The target is a helix-turn-helix domain-containing protein from Actinomadura, and the chain used here may be only one domain of it. Its sequence is: MTTQLRSPHEQVAEEVRALLARRRMSGRAAARQLGWTSDYMHRRLDGRTAFDVNDVTAIARLLDVPISALFAGLDSRDDQTRKTLIPDLDKPITQR

The site spans helical residues, among them Leu34, Tyr40, Arg43, Arg44, Arg61 and Leu62, and the loop residues Gly35, Trp36, Thr37 and Asp52. The binder is a nanobody, numbered sequentially along its chain, and it starts as: EVQLVESGGGLVQAGESLRLSCAASGSISSASSAGWYRQPPGKQREGVAAIIGSDYADYAESVKGRFAISKANAKNTVYLQMNSLRPEDTAVYYCKVVILLKTYWGQGTQVTVSS

This is the structural model for those sequences.
Amino acid sequence: MTTQLRSPHEQVAEEVRALLARRRMSGRAAARQLGWTSDYMHRRLDGRTAFDVNDVTAIARLLDVPISALFAGLDSRDDQTRKTLIPDLDKPITQR
Amino acid sequence: EVQLVESGGGLVQAGESLRLSCAASGSISSASSAGWYRQPPGKQREGVAAIIGSDYADYAESVKGRFAISKANAKNTVYLQMNSLRPEDTAVYYCKVVILLKTYWGQGTQVTVSS
């Protein structure tokens, strides 16, 4: 296995596949519940196309998990500074 | 509880255009799917076009290049522009939206295309 970093959307796809497998739910069955075509779901599950934010939100609801669960691989220390990337909304970041 | 009301159907001649509208009583910006199905006389309901996720448009092969689906989130409305209409496009057209894993259907609007 190469040690290349995977993109965030590929890591999200891996987590979705793992969660679906644990529930014994096929990608096709998940797509049907969301009103998606199987092709739309398959392209995203295999990591060639990114799930967008609305896709991730819909999947989290389908799987009954917090959205953060779909990003668990990204929080496992691929980026040690991740949790401070977005400043507190009470602090202006564009005040210049 | 979302209600869907289709409009814009009617009788037209082959080659003409129609624009269907589906007005939702609530927000459709977070819909996982929004689209159009049709039921031709004596046939099963079939998919026509859908916006999947935020903006991916998918079409039945028979309507590609002639029909265009769009969504105006600010108006809670889904549109179907139907160009180059043919007699085989004659059907009742239904709006379908999936929100929070719940499926909503409109009551349908008749489109009749004469030769």

At the outset, the nanobody's CDR1 hydrogen-bonds to the target's backbone from Leu34 to Trp36. CDR2 lies against Trp36, Thr37 and Tyr40 and reaches Asp52, while CDR3 meets Leu34, Arg61 and Leu62. All structures and outcomes are computed, reflecting the predicted quality of the interface, and none has been checked by experiment. Each trial edits the best design so far, called the parent, and is compared with it. Edited residues always belong to the binder.

The first trial puts glutamate in place of Ile52 and lysine in place of Gly53, both in CDR2. Ile52 rests on the target's Trp36, Thr37 and Tyr40, while Gly53 grazes Trp36, Tyr40 and Asp55. Computed binding goes down sharply, and no reliable pose emerges. Burying charges against aromatic rings is probably costly, though the two edits cannot be separated.

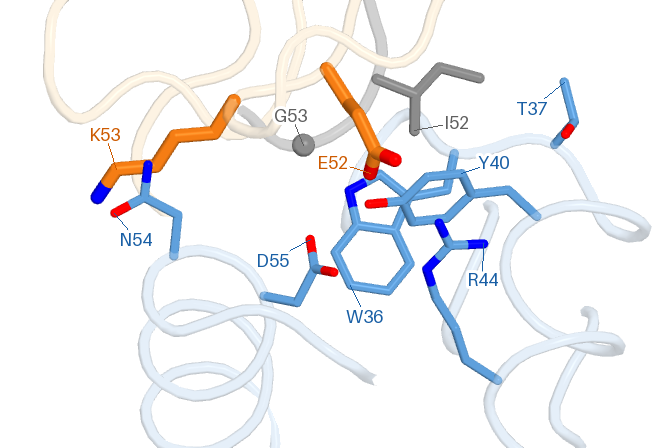
Glutamate at 52 and lysine at 53, laid onto the parent's pose near the target's Trp36 and Tyr40, with old side chains gray, new ones orange and target residues blue. Dashes in these pictures mark polar contacts in a single prediction; some don't hold up in repeat predictions, and the text doesn't count them.

The second trial stays in CDR2, with glutamate in place of Tyr56, which lies against the target's Tyr40, and lysine in place of Ala57, which has no steady contact. Computed binding goes up, and this becomes the parent. Glu56 still meets Tyr40 and adds salt bridges to the target's Arg43 and Arg44, despite the like charge of Asp39 nearby. Lys57 makes no lasting contact, so the charge pairing is the likelier cause, although it is not isolated here.

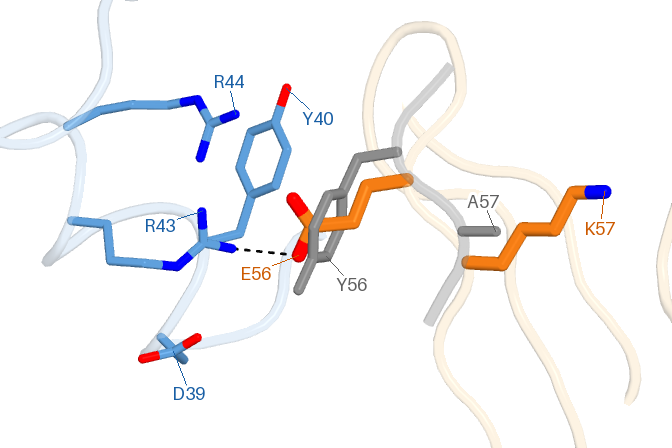
Glutamate at 56 and lysine at 57, with the target's Asp39, Tyr40, Arg43 and Arg44.

Arginine in place of Glu56 then reverses the charge facing those two arginines. The result is a steep drop in computed binding, with no dependable pose. Lost salt bridges and repulsion between positive charges are the natural explanation.

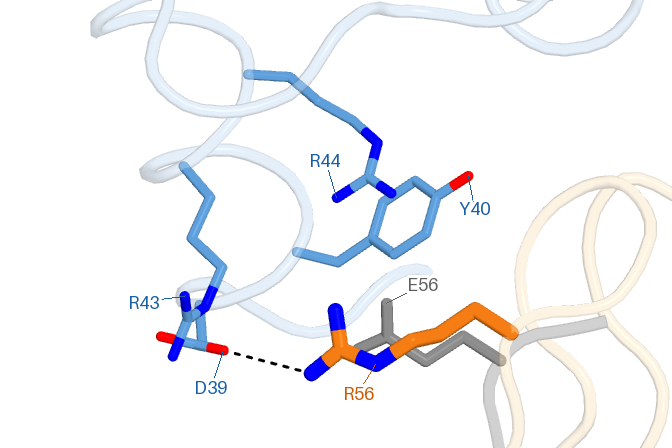
Arginine at 56, with the target's Asp39, Tyr40, Arg43 and Arg44.

The fourth trial sets proline in place of Val98, a CDR3 residue that in this parent only brushes the target's Gln33, Leu34 and Gly35. Computed binding goes far down, and the nanobody cannot be placed with confidence. Such light contact hardly explains the loss, but proline lacks a backbone amide hydrogen and may distort the base of the loop.

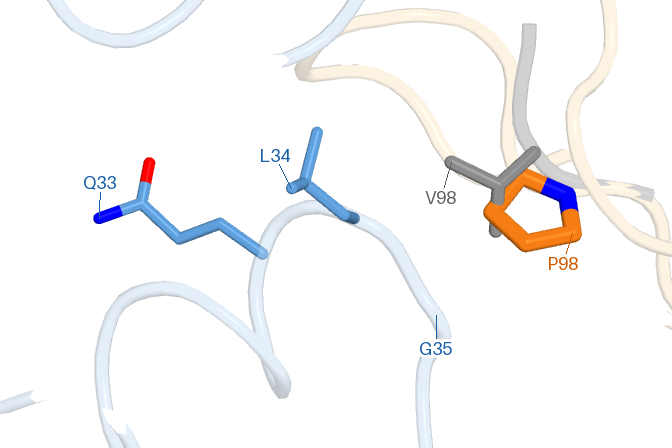
Proline at 98, laid onto the parent's pose beside the target's Gln33, Leu34 and Gly35.

Next come valine in place of Ile52, on the target's Trp36, Thr37 and Tyr40, and glutamine in place of Leu101, which lies in CDR3 against the target's Arg61 and Leu62. Together they bring computed binding down. Val52 no longer reaches Thr37, and Gln101 keeps Leu62 but loses Arg61. Either loss of nonpolar packing could be responsible.

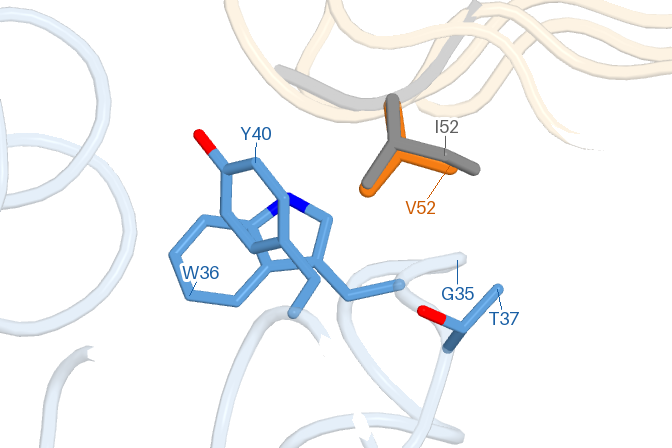
Valine at 52, with the target's Gly35, Trp36, Thr37 and Tyr40.

The sixth trial has alanine in place of Ser33, a CDR1 residue that sits against the target's Gly35 and hydrogen-bonds to its backbone. Computed binding goes down. Ala33 keeps the packing but cannot form the bond, which suggests that the serine hydroxyl itself contributes.

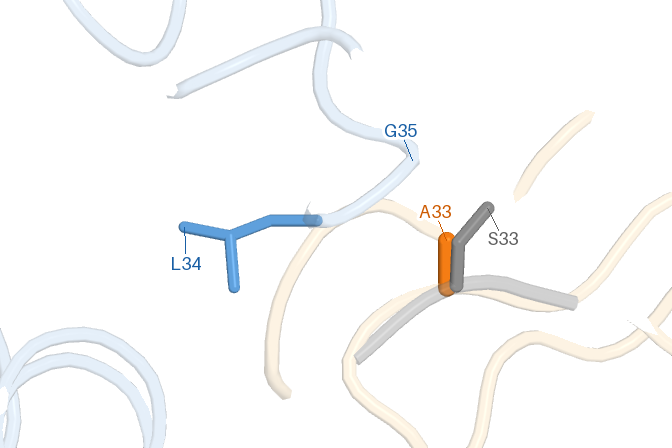
Alanine at 33, with the target's Leu34 and Gly35.

The seventh combines methionine in place of Ile52 with isoleucine in place of Gly53, the neighbors that share the target's Trp36 and Tyr40. Computed binding goes down by a wide margin. Met52 loses Thr37, while Ile53 presses on the target's Trp36, Asn54 and Asp55 and forms a backbone hydrogen bond to Asn54. The binder's Ser54 trades its bond to the target's Asp52 for one to Tyr40, its Asp58 settles on Thr37, and its Glu56 parts from Asp39. The added bulk seems to push CDR2 into a poorer arrangement, new contacts notwithstanding.

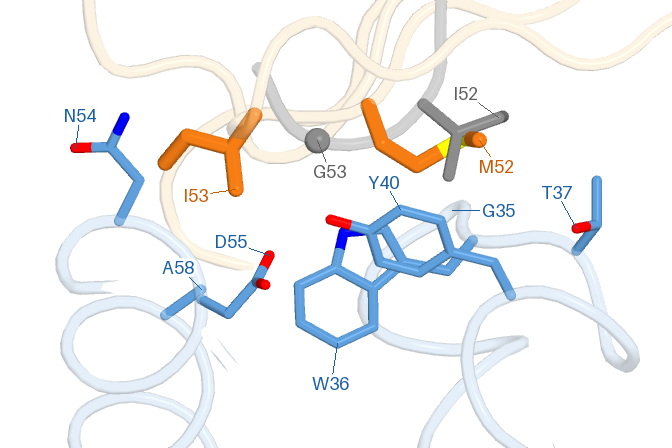
Methionine at 52 and isoleucine at 53, with the target's Trp36, Thr37, Tyr40, Asn54 and Asp55.

The eighth trial brings aspartate in place of Gly53, asparagine in place of Asp58 and valine in place of Leu100. Gly53 skims the target's Trp36, Tyr40 and Asp55, Asp58 in CDR2 skims Thr37, and Leu100 in CDR3 rests on Arg61. Down goes computed binding, steeply, leaving no trustworthy pose. An acid at 53 could crowd and repel the target's Asp55, but the other edits may share the blame.

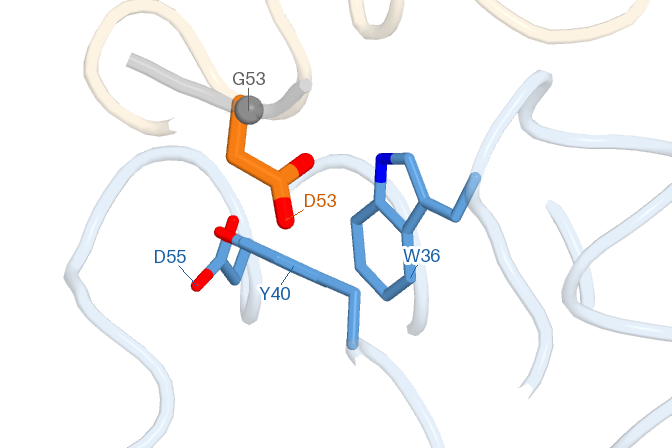
Aspartate at 53, laid onto the parent's pose near the target's Trp36, Tyr40 and Asp55.

Tyrosine in place of Ser32 is then paired with isoleucine in place of Leu101. Ser32, in CDR1, bonds to the backbone of the target's Leu34 and, through its own backbone, to Trp36; Leu101 covers Arg61 and Leu62. Computed binding goes a long way down, without a settled pose. A ring probably cannot fit where serine approaches the target's main chain, though the altered branching at 101 may also matter.

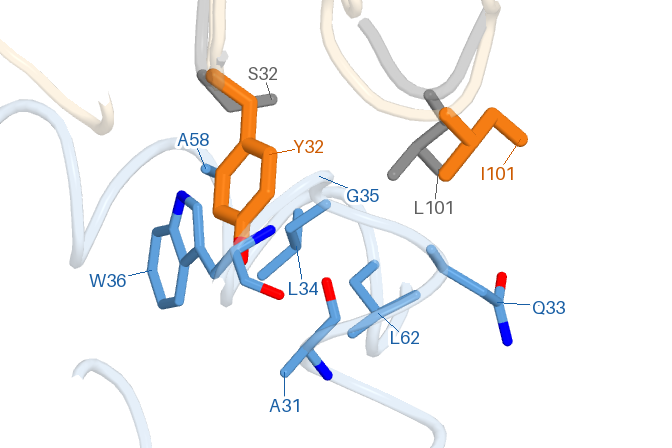
Tyrosine at 32 and isoleucine at 101, laid onto the parent's pose near the target's Leu34, Trp36 and Leu62.

The tenth trial uses leucine in place of Gly53, at the edge of the target's Trp36, Tyr40 and Asp55, and glycine in place of Ser54, which hydrogen-bonds to the target's Asp52 and Asn54. The pair sends computed binding sharply down, and the pose is uncertain. Crowding at 53 and loss of the hydroxyl at 54 are both plausible causes.

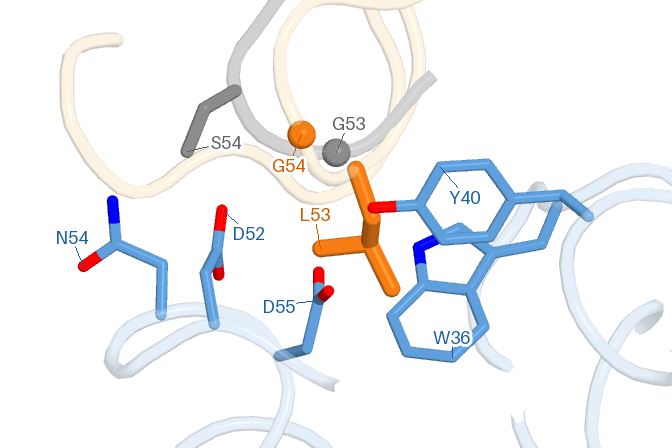
Leucine at 53 and glycine at 54, laid onto the parent's pose near the target's Trp36, Asp52 and Asn54.

The eleventh puts alanine in place of Leu100, which rests on the target's Arg61. Computed binding goes up, and the edit is carried forward. Ala100 still meets Arg61, so the contacts do not explain the gain; perhaps a methyl group sits more easily beside the long, charged side chain.

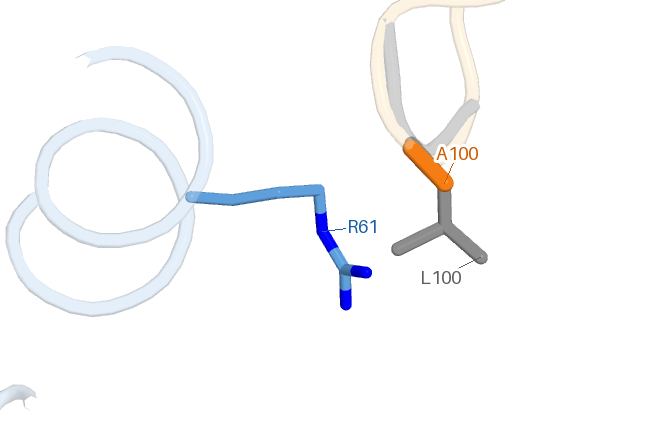
Alanine at 100, with the target's Arg61.

The twelfth introduces glycine in place of both Ser30 and Ser32, with tyrosine in place of Glu56. Ser30, in CDR1, has no steady partner, Ser32 holds the target's Leu34 and Trp36, and Glu56 meets Tyr40, Arg43 and Arg44. There is a large fall in computed binding, and no convincing pose. Tyrosine is compatible with a pose in the starting design, so forfeiting the salt bridges may be compounded by a looser CDR1 lacking the Ser32 hydroxyl.

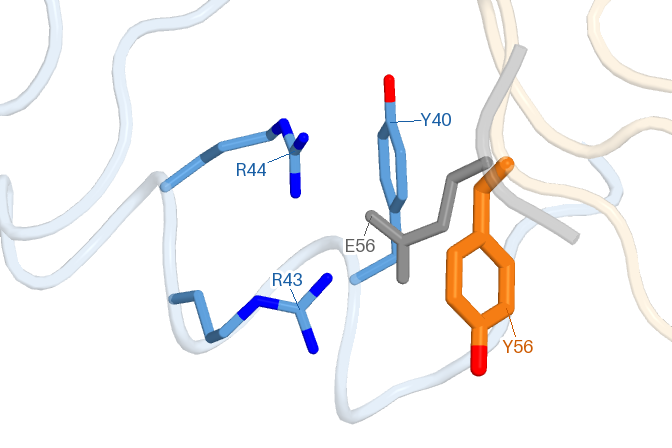
Tyrosine at 56, with the target's Tyr40, Arg43 and Arg44.

The thirteenth has threonine in place of Ser33, leucine in place of Ile52 and alanine in place of Gly53. The old residues respectively bond to the target's Gly35, cover Trp36, Thr37 and Tyr40, and graze Trp36, Tyr40 and Asp55. Computed binding goes down heavily, with no reliable placement. Extra methyl groups at 33 or 53 may be too much in tight spaces, but no edit is isolated.

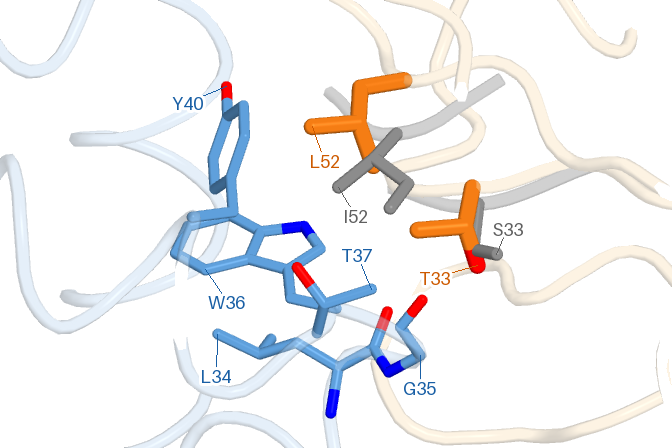
Leucine at 52 and threonine at 33, laid onto the parent's pose near the target's Gly35, Trp36, Thr37 and Tyr40.

Leucine in place of Ile52, on that same aromatic patch, is next combined with glutamate in place of Asp58, which only brushes the target's Thr37. These edits take computed binding far down, and the pose is unresolved. Both are chemically conservative, and the parent's contacts offer no clear reason.

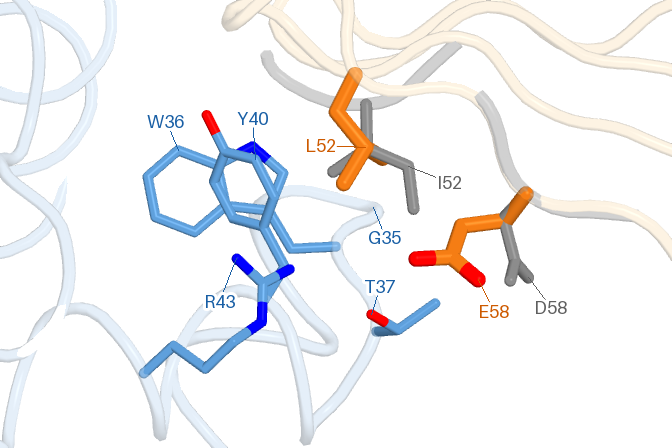
Leucine at 52 and glutamate at 58, laid onto the parent's pose near the target's Trp36, Thr37, Tyr40 and Arg43.

The fifteenth trial tests histidine alone in place of Asp58, at the margin of the target's Thr37. Computed binding goes down markedly. His58 touches Thr37 just as lightly, so direct contact does not account for the loss. The short acid may instead support the shape or charge of CDR2.

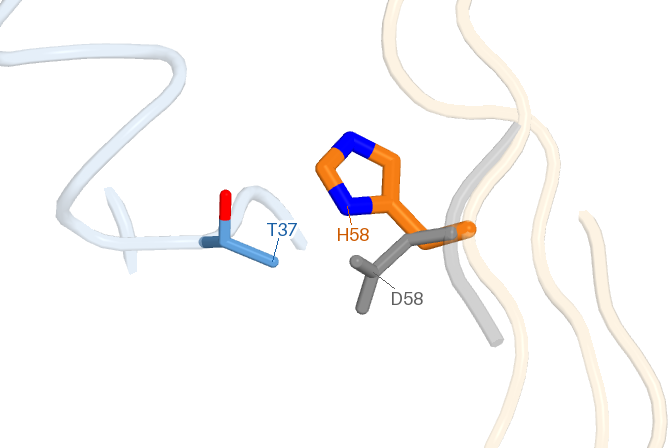
Histidine at 58, with the target's Thr37.

The sixteenth puts tyrosine in place of Val98, which in the current parent lies against the target's Leu34. A steep decline in computed binding follows, with no credible pose. The ring is probably too large for the space beside Leu34.

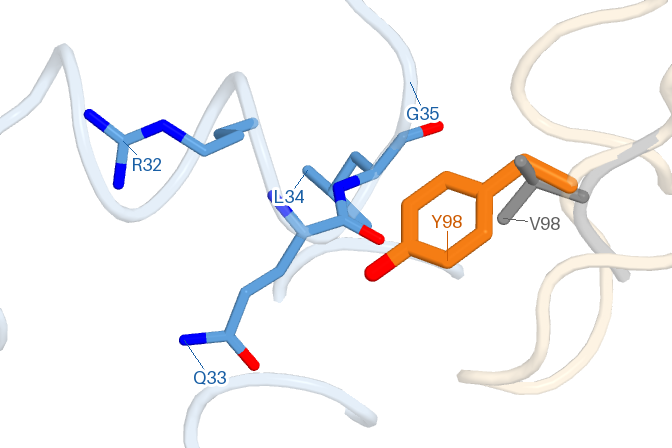
Tyrosine at 98, laid onto the parent's pose beside the target's Arg32, Gln33, Leu34 and Gly35.

The seventeenth combines valine in place of Ala34, leucine in place of Ile52 and serine in place of Asp55. Ala34 in CDR1 and Asp55 in CDR2 have no steady contacts, while Ile52 covers the target's Trp36, Thr37 and Tyr40. Computed binding goes up, and all three edits are kept. Leu52 retains those partners, and Val34 and Ser55 gain none. The binder's Ser54 loses its bond to the target's Asn54, and Glu56 moves away from Asp39. Eased repulsion may help, but no single edit can be credited. Leucine is evidently acceptable at 52, which points to its companion edits in the earlier failures.

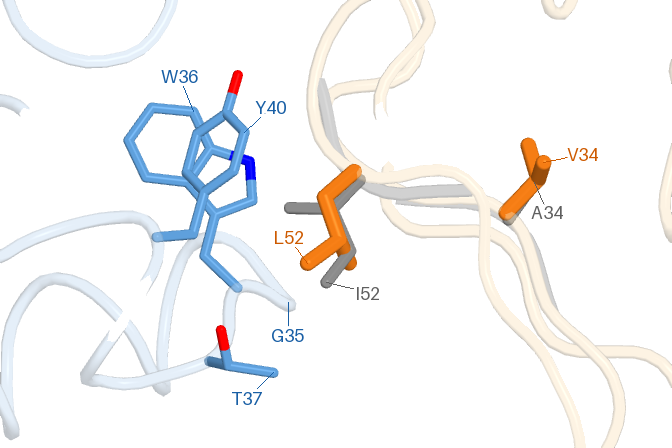
Leucine at 52 and valine at 34, with the target's Gly35, Trp36, Thr37 and Tyr40.

This design is the best overall, with a confidently predicted interface and computed binding far above that of the start. It carries Val34, Leu52, Ser55, Glu56, Lys57 and Ala100: EVQLVESGGGLVQAGESLRLSCAASGSISSASSVGWYRQPPGKQREGVAAILGSSEKDYAESVKGRFAISKANAKNTVYLQMNSLRPEDTAVYYCKVVIALKTYWGQGTQVTVSS

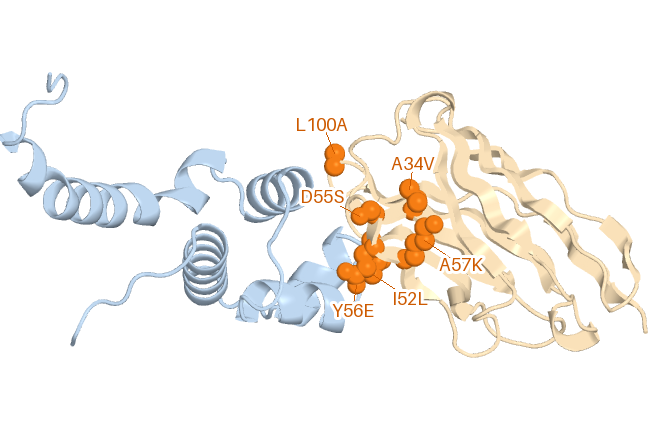
The final complex, with the target pale blue, the binder pale orange and side chains that differ from the start as orange spheres.

For this target, the predictions favor serines at binder positions 32 and 33 that hydrogen-bond to the backbone of the target's Leu34 and Gly35. In CDR2 they favor leucine or isoleucine at 52 across Trp36, Thr37 and Tyr40, serine at 54 toward the target's Asp52, and glutamate at 56 to pair with Arg43 and Arg44. In CDR3 they favor modest nonpolar side chains: valine at 98 on Leu34, alanine at 100 on Arg61, and leucine at 101 on Arg61 and Leu62.

They disfavor positive charge at 56, proline or a bulky ring at 98, and loss of the hydroxyl at 33. The binder's Gly53 and Asp58 also appear best left alone despite their slight contacts. Every variant replacing either has much lower computed binding, although only histidine at 58 is tested by itself.